The residue to notice first on translation initiation factor IF-1, a small protein that helps bacteria begin protein synthesis, is an isoleucine on a strand, because four separate residues of the starting nanobody packed against it. Valine and leucine side chains extended this greasy surface, while a glutamate, an asparagine and a histidine gave it a polar edge. Both the structures and the outcomes below were computed, never measured, so every effect on binding is a forecast drawn from models.

Target, IF-1: MKGNRKRKRKDITRENTRQESLESTKDSAIRVPGIALESLPGNLFTVELTENGHKVVAYLAGKMMKHKIWVLPGDQVTVELSPYDLSRGRIIWRKPEK
Starting nanobody: QVQLVESGGGLVQAGGSLRLSCAASGRTDNIFFTGWFRQAPGKEREFVAVVIVGSGETDYAHSVKGRFTISRDNAKNTVYLQMNSLKPEDTAVYYCAVALLQVKPPGFKYWGQGTQVTVSS

Backbone model:
Amino acid sequence: MKGNRKRKRKDITRENTRQESLESTKDSAIRVPGIALESLPGNLFTVELTENGHKVVAYLAGKMMKHKIWVLPGDQVTVELSPYDLSRGRIIWRKPEK
Amino acid sequence: QVQLVESGGGLVQAGGSLRLSCAASGRTDNIFFTGWFRQAPGKEREFVAVVIVGSGETDYAHSVKGRFTISRDNAKNTVYLQMNSLKPEDTAVYYCAVALLQVKPPGFKYWGQGTQVTVSS
Repeated sequence: MKGNRKRKRKDITRENTRQESLESTKDSAIRVPGIALESLPGNLFTVELTENGHKVVAYLAGKMMKHKIWVLPGDQVTVELSPYDLSRGRIIWRKPEK
Repeated sequence: QVQLVESGGGLVQAGGSLRLSCAASGRTDNIFFTGWFRQAPGKEREFVAVVIVGSGETDYAHSVKGRFTISRDNAKNTVYLQMNSLKPEDTAVYYCAVALLQVKPPGFKYWGQGTQVTVSS
């Protein structure tokens, strides 16, 4: 599956871009790099955090889904974690293919 | 288990600085984050800053970015919070906490007893 779509900003859906921006700046969040391991039901993923090997469950951020940026096992991702609820993270970025 | 002891709190004038310390002891091998939270009277405890054990990467609440710096001394199992340009709204009890991710549920599981920071105008 092709995972090299560039994450260029497009103002095609201004409402969605604004909402994702507001959500992004509204909560303090911890950003950690990881590797997607397996897909789970409900558009969830197990992600292995690169530095420590710890695993978290995460879902795709709405802006990634709206820009058709999909995640497959093996993809490098950034997970956003809420310090108030570490049970589920949010995938906010995927490294493009070389 | 993990014991956390904060120190370095006190009274300071607005615009001043303090450095908080958090010394960890016990079983520290499963800790993913060490961080700081704070709680002002009548308010919910809020996130301040975090450092990832190992990589040393840091993150901050928006309200403290550019003013506070978290750092870790791995040799001493000690994490610091350097607080500069303090404002009266920074007045709170500051808590050190450590997060475990390989437990159910994951979360900040061990907390210190807190150190008071009071910023006068």

Residues are numbered sequentially along each chain. The isoleucine is Ile30, its greasy neighbors include Val32, Leu81 and Leu86, and the polar edge is Glu51, Asn52 and His54. The nanobody reached them through its three variable loops (CDR1, CDR2 and CDR3) and some framework residues. Each mutant was built on the parent, meaning the best design so far, and compared with it.

The first mutant carried F33W/V53I. Computed binding went down sharply, and the parent was kept. Phe33, in CDR1, had packed on the target's Ile30, Val32, Leu81 and Leu86, whereas Val53, in CDR2, made only slight contact with Glu51 and Asn52. Neither new side chain could be placed with confidence. Tryptophan may have been too large for the space Phe33 filled, but the two mutations were not separated.

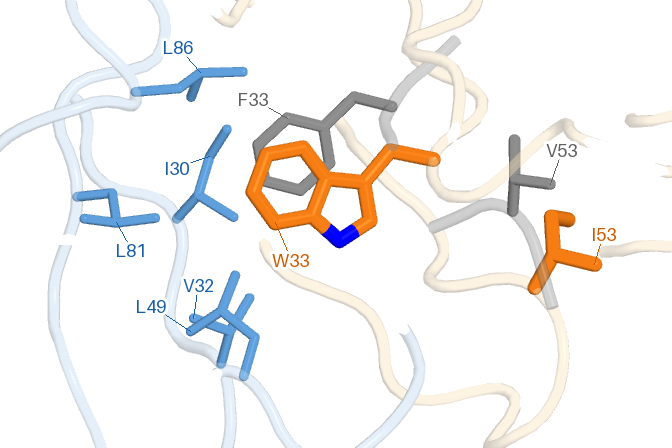
Close-up of F33W/V53I, with the old side chains in gray, the new ones in orange and the target's Ile30, Val32, Leu49, Leu81 and Leu86 in blue. Each close-up shows one of several predicted models, with close polar atoms joined by dashes; some don't hold up in repeat predictions, and the text doesn't count them.

The next mutation, G54R, was in CDR2. It left the predicted affinity about the same, so the parent did not change. Gly54 had lain near the target's Glu51 with little real contact. Arg54 made a side-chain hydrogen bond to the backbone of Glu51, but the neighboring Ser55 lost its own backbone hydrogen bond to that residue. One polar contact may simply have replaced another.

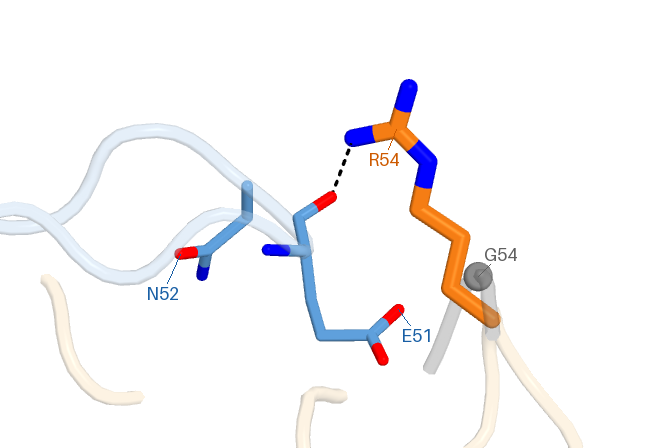
Close-up of G54R with the target's Glu51 and Asn52.

F32W followed, in CDR1. This mutant was superior by the computed score and became the new parent. Phe32 had packed on the target's Val32, Leu49, Asn52 and His54. Trp32 packed on Leu49, Asn52 and Leu81 and added a hydrogen bond to Glu51. A plausible reason is that tryptophan offers a broad aromatic face and also a polar group, which suits a spot where greasy and polar target residues meet.

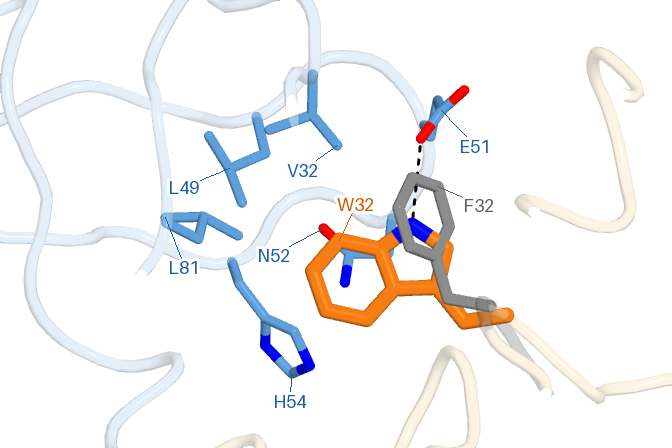
Close-up of F32W, the old binder laid onto the new pose, with the target's Val32, Leu49, Glu51, Asn52, His54 and Leu81.

The mutant after that joined I52R in CDR2 to F108W in CDR3. The pair was expected to enhance affinity, and it was carried forward as the parent. Ile52 had packed on the target's Ile30; Arg52 packed on Val32 and Glu51, formed a salt bridge with Glu51 and hydrogen-bonded to the backbone of Arg31. Trp108 kept the packing of Phe108 on Ile30 and Leu86 and gained a hydrogen bond to the backbone of Pro83. The opposite charges of Arg52 and Glu51 probably helped, yet the gain belongs to the pair, since neither mutation was tried alone here.

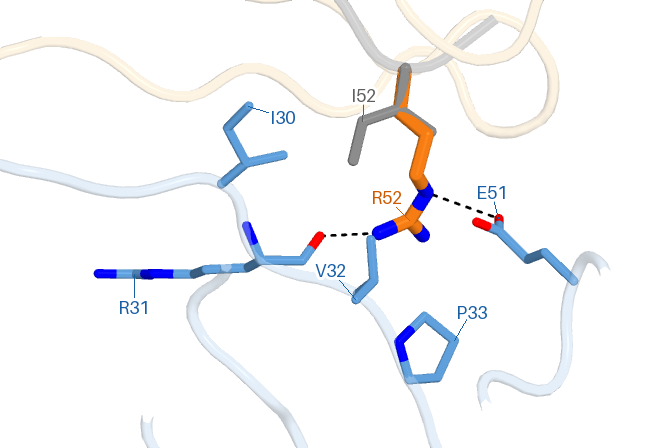
Close-up of I52R with the target's Ile30, Arg31, Val32, Pro33 and Glu51.

F33Y/V50I changed one residue in CDR1 and one in CDR2. By the computed score it was far inferior, and the parent stayed in place. Where Phe33 had packed on four target residues, Tyr33 packed only on Ile30. Residue 50 touched Ile30 both before and after. Tyrosine's added hydroxyl may have sat poorly among greasy side chains, though the larger Ile50 could share the blame.

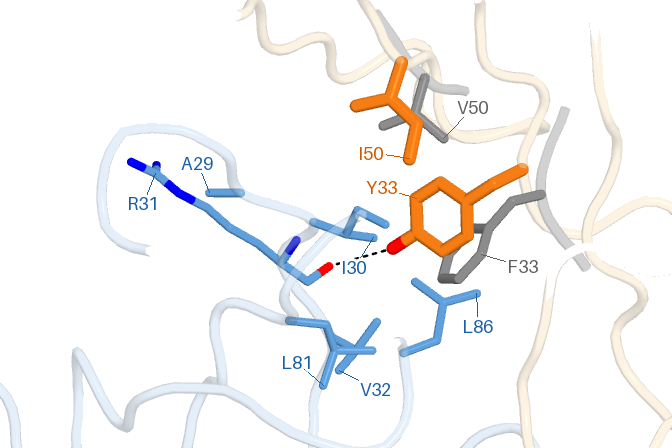
Close-up of F33Y/V50I with the target's Ala29, Ile30, Arg31, Val32, Leu81 and Leu86.

L101K placed a charged side chain in CDR3. Computed binding went down, and the mutation was dropped. Leu101 had packed on the target's Asn52 and made a backbone hydrogen bond to it. In Lys101 the packing was gone, and the backbone hydrogen bond went to His54 instead. Lysine's charge found no acidic partner in the model, which may be why nothing made up for the lost packing.

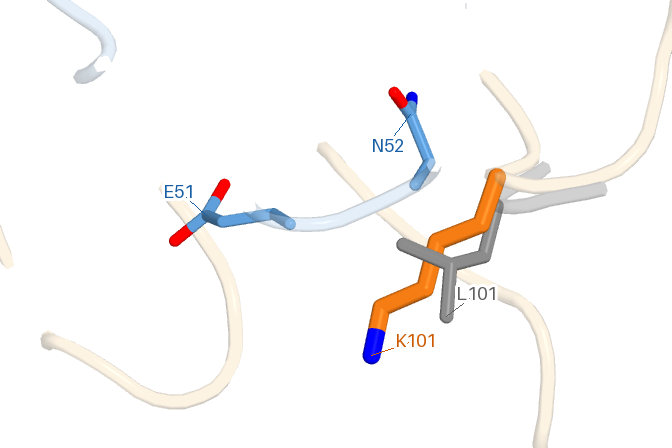
Close-up of L101K with the target's Glu51 and Asn52.

D59E/L101F combined a CDR2 mutation with one in CDR3. The mutant was expected to reduce affinity, so the parent remained. Asp59 had formed a salt bridge with the target's Arg31, hydrogen-bonded to that residue's backbone and packed on Ala29, Ile30 and Arg31. Glu59 kept only the packing on Ala29. Phe101, by contrast, packed on both Glu51 and Asn52. Glutamate has the same charge but is longer, and that extra length may have cost the Arg31 contacts; the share due to each mutation is unknown.

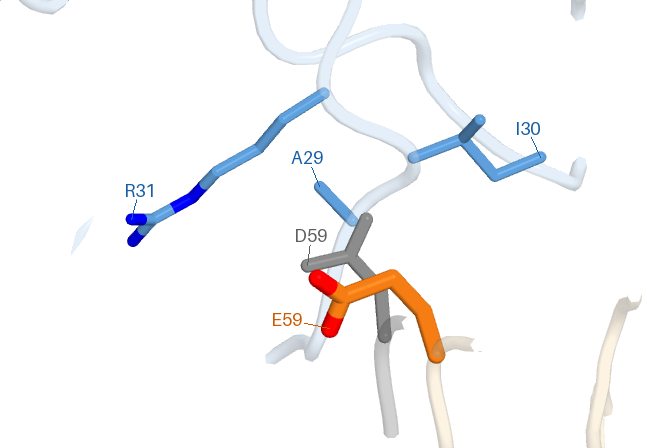
Close-up of D59E with the target's Ala29, Ile30 and Arg31.

W108N replaced the CDR3 tryptophan with a small polar residue. Computed binding fell by a large margin, and the parent was retained. Trp108 had packed on the target's Ile30 and Leu86 and hydrogen-bonded to the backbone of Pro83. Asn108 held no steady contact with the target at all. Asparagine probably has too little greasy surface to replace an aromatic ring here.

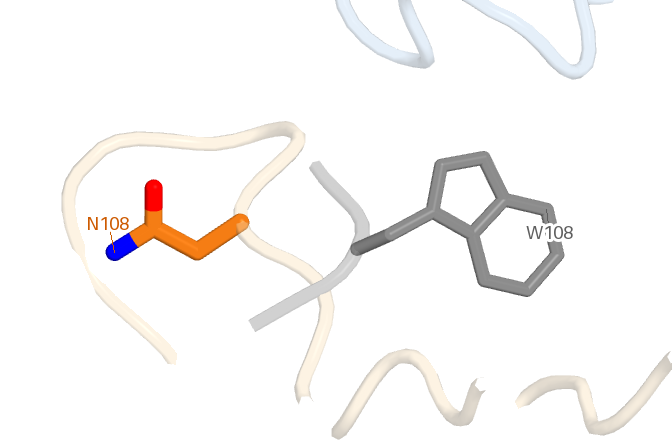
Close-up of W108N, the old binder laid onto the new pose; no target residue is close enough to be drawn.

P106L swapped one greasy CDR3 residue for another. The computed score hardly moved, and the parent was not replaced. Pro106 had packed on the target's His54 and Leu86, and Leu106 packed on the same two. Nearby, Val103 lost a backbone hydrogen bond to His54. Because both side chains are nonpolar, the preserved packing may account for the flat result.

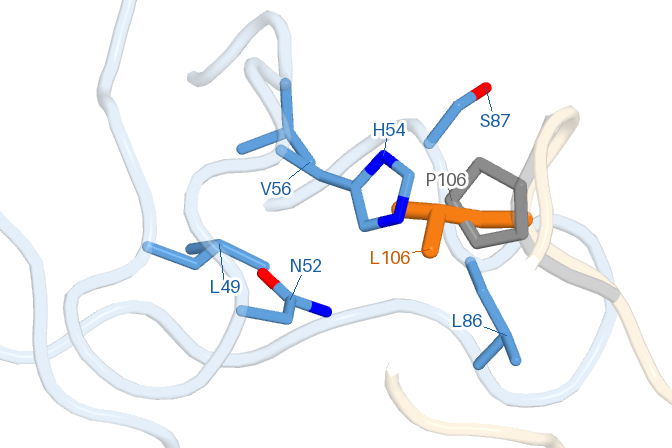
Close-up of P106L with the target's Leu49, Asn52, His54, Val56, Leu86 and Ser87.

R52N/D59N removed two charges from CDR2 at once. The predicted affinity stayed about level, so the mutant was not carried forward. Arg52 lost its salt bridge with the target's Glu51, but Asn52 of the binder hydrogen-bonded to the same glutamate. Asp59 lost its salt bridge with Arg31, and Asn59 hydrogen-bonded to the backbone of Ala29. Uncharged polar groups perhaps sufficed when both positions changed together.

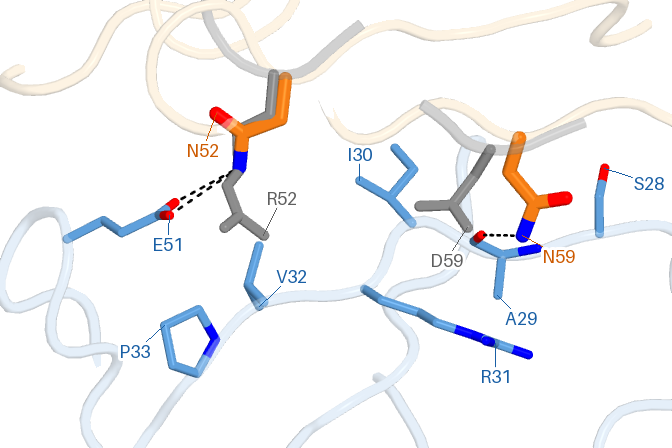
Close-up of R52N/D59N with the target's Ser28, Ala29, Ile30, Arg31, Val32, Pro33 and Glu51.

F33D put an acid at the center of CDR1's greasy contact. The mutant was far inferior by the computed score, and the parent stood. Phe33 had packed on the target's Ile30, Val32, Leu81 and Leu86; for Asp33 the model gave no reliable placement. A negative charge is likely to be costly among such nonpolar neighbors.

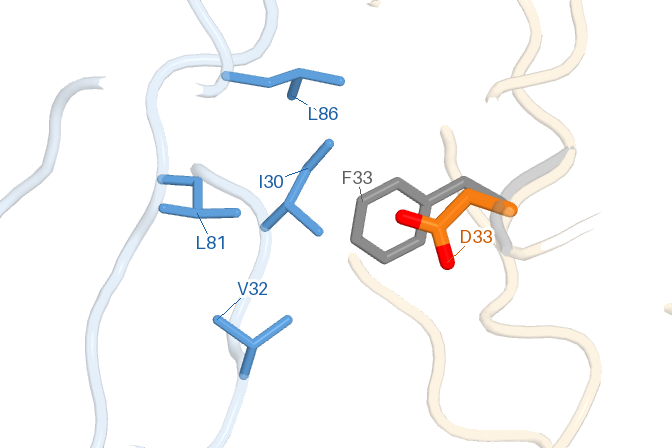
Close-up of F33D, the variant laid onto the earlier design's pose, with the target's Ile30, Val32, Leu81 and Leu86.

F33K tested the opposite charge at the same position. Again, computed binding dropped steeply, and the parent was unchanged. Lys33 replaced the same four-residue packing and, like Asp33, had no dependable position in the model. With either sign of charge predicted to do badly, the likelier problem is charge itself in a greasy setting.

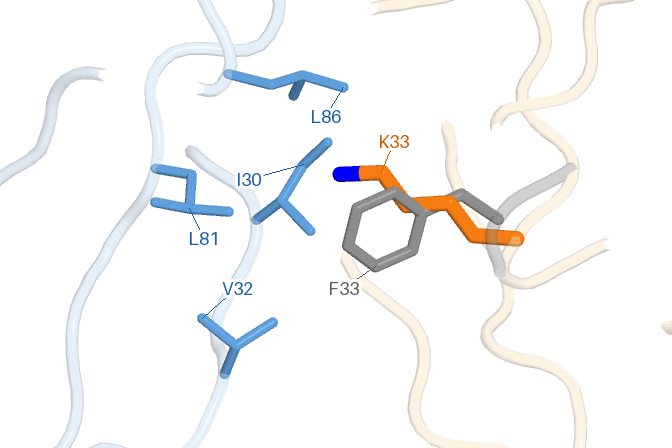
Close-up of F33K, the variant laid onto the earlier design's pose, with the target's Ile30, Val32, Leu81 and Leu86.

P106N/G107S altered two neighbors in CDR3. Affinity was expected to fall, and the parent was kept. Asn106 still packed on the target's His54 and Leu86, as Pro106 had, and added hydrogen bonds to Asn52, His54 and the backbone of Leu86. Ser107, like Gly107, made only marginal contact with Leu86. The contacts at these positions do not explain the decline, and the two mutations cannot be told apart.

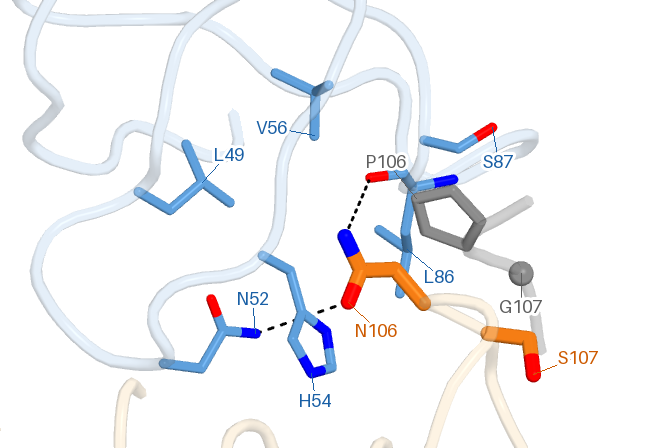
Close-up of P106N/G107S with the target's Leu49, Asn52, His54, Val56, Leu86 and Ser87.

F33L returned to the same CDR1 position with a smaller greasy side chain. The mutant was expected to enhance affinity and became the new parent. Leu33 packed on the target's Ile30 and Leu86, giving up the contacts Phe33 had made with Val32 and Leu81. Fewer contacts do not explain a gain; perhaps a compact, nonpolar side chain simply fits this spot more easily.

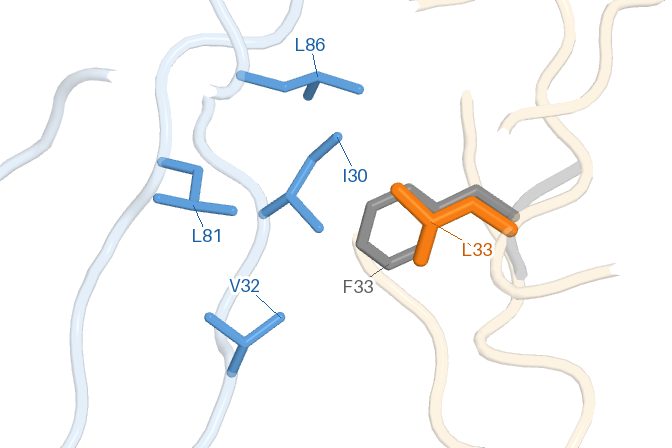
Close-up of F33L with the target's Ile30, Val32, Leu81 and Leu86.

W108F exchanged one aromatic residue for another in CDR3. No clear difference appeared in the computed score, and the parent carried on. Phe108 packed on the target's Ile30 and Leu86 just as Trp108 had, but lost the hydrogen bond to the backbone of Pro83. The shared aromatic packing seems to matter more here than that one polar contact.

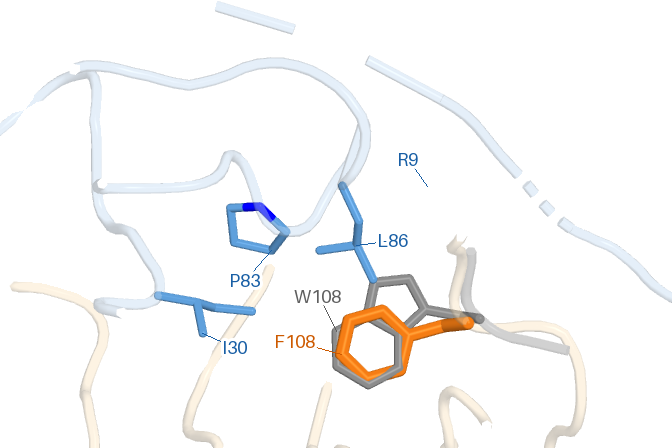
Close-up of W108F, the old binder laid onto the new pose, with the target's Arg9, Ile30, Pro83 and Leu86.

P106L/G107K revisited the CDR3 pair. Predicted affinity was essentially unchanged, leaving the parent as it was. Leu106 kept the packing of Pro106 on the target's His54 and Leu86 but lost contact with Ser87. Lys107 grazed Leu86 no more firmly than Gly107 had. With so little contact at residue 107, its new charge probably had little to act on.

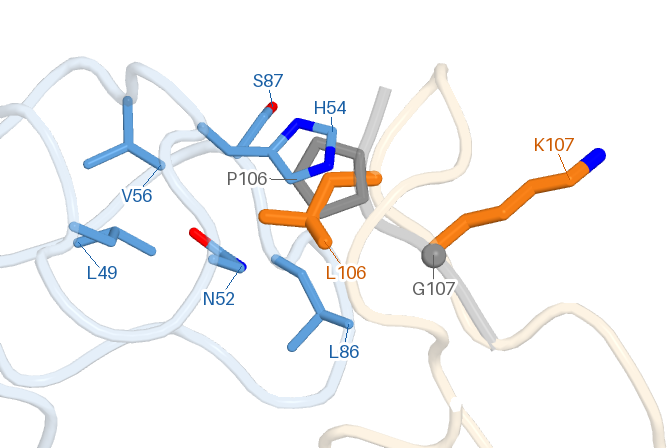
Close-up of P106L/G107K with the target's Leu49, Asn52, His54, Val56, Leu86 and Ser87.

V50L enlarged a greasy CDR2 residue. Computed binding went down by a wide margin, and the mutation was rejected. Val50 and Leu50 both packed on the target's Ile30. Around them, however, the binder's Phe37 lost its packing on Pro83, Phe47 lost its packing on Ile30, and Thr58 lost a backbone hydrogen bond to Arg31. The larger side chain may have disturbed its surroundings.

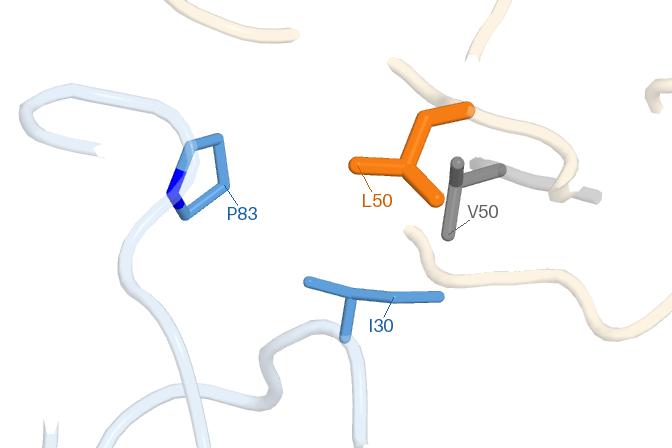
Close-up of V50L with the target's Ile30 and Pro83.

L101K/G107K placed two lysines in CDR3. The mutant scored about level with the parent, which was kept. Leu101 had packed on the target's Asn52, while Lys101 only skimmed Glu51 and Asn52. Lys107 stayed at the margin of Leu86, as Gly107 had. The contacts do not show why lysine at 101 cost less here than it had on the earlier parent.

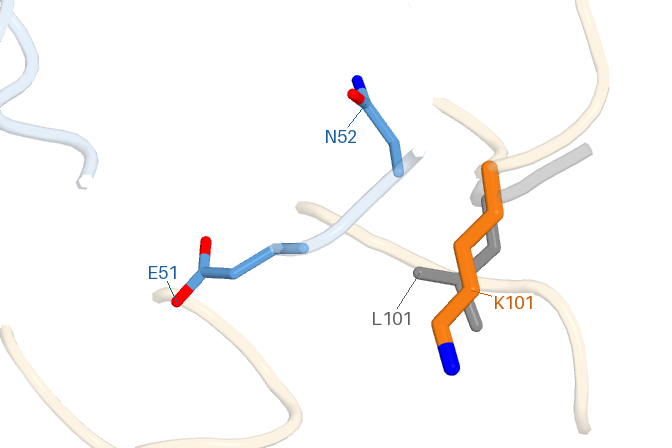
Close-up of L101K with the target's Glu51 and Asn52.

The best design overall was therefore the F33L mutant, which also carried F32W, I52R and F108W. Its predicted binding was far better than that of the starting nanobody.

Final nanobody: QVQLVESGGGLVQAGGSLRLSCAASGRTDNIWLTGWFRQAPGKEREFVAVVRVGSGETDYAHSVKGRFTISRDNAKNTVYLQMNSLKPEDTAVYYCAVALLQVKPPGWKYWGQGTQVTVSS

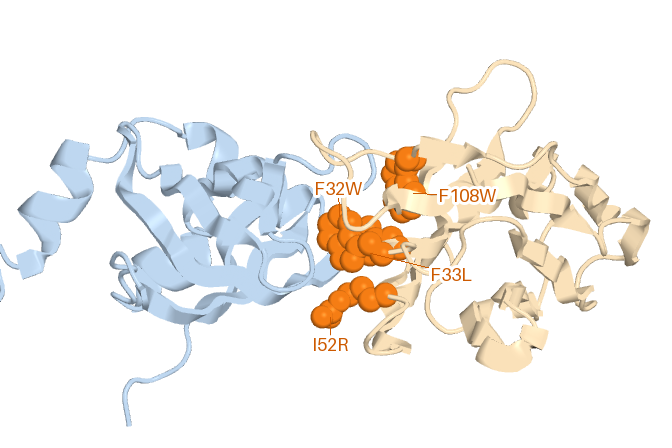
The whole final complex, with the target in pale blue, the binder in pale orange and the side chains that differ from the start as orange spheres.

What the predictions favor is a greasy center with a polar rim. At binder position 33, facing the target's Ile30 and Leu86, they favor leucine over phenylalanine and count strongly against aspartate and lysine; tryptophan and tyrosine also did badly, but each came with a second mutation. Position 50 favors valine: leucine alone was much worse, and isoleucine was tried only alongside F33Y. Position 108 wants an aromatic side chain against Ile30 and Leu86, with tryptophan and phenylalanine nearly equal and asparagine a poor choice.

Toward the rim, tryptophan at position 32 is favored beside Leu49, Asn52 and Glu51. Arginine at 52 can pair with Glu51, and aspartate at 59 with Arg31, but these charges look helpful rather than proven necessary, since replacing both with asparagine changed little. Position 106 accepts proline or leucine, while asparagine there is doubtful because it was tested only with G107S. Leucine at 101 is the safer choice, as lysine's cost varied with the parent. Phe37 and Phe47 pack on Pro83 in the final model, and Phe47 also reaches Ile30, but neither was mutated, so their importance remains untested. Above all, the predictions advise against putting charge into the greasy center or enlarging a side chain there merely to gain contact.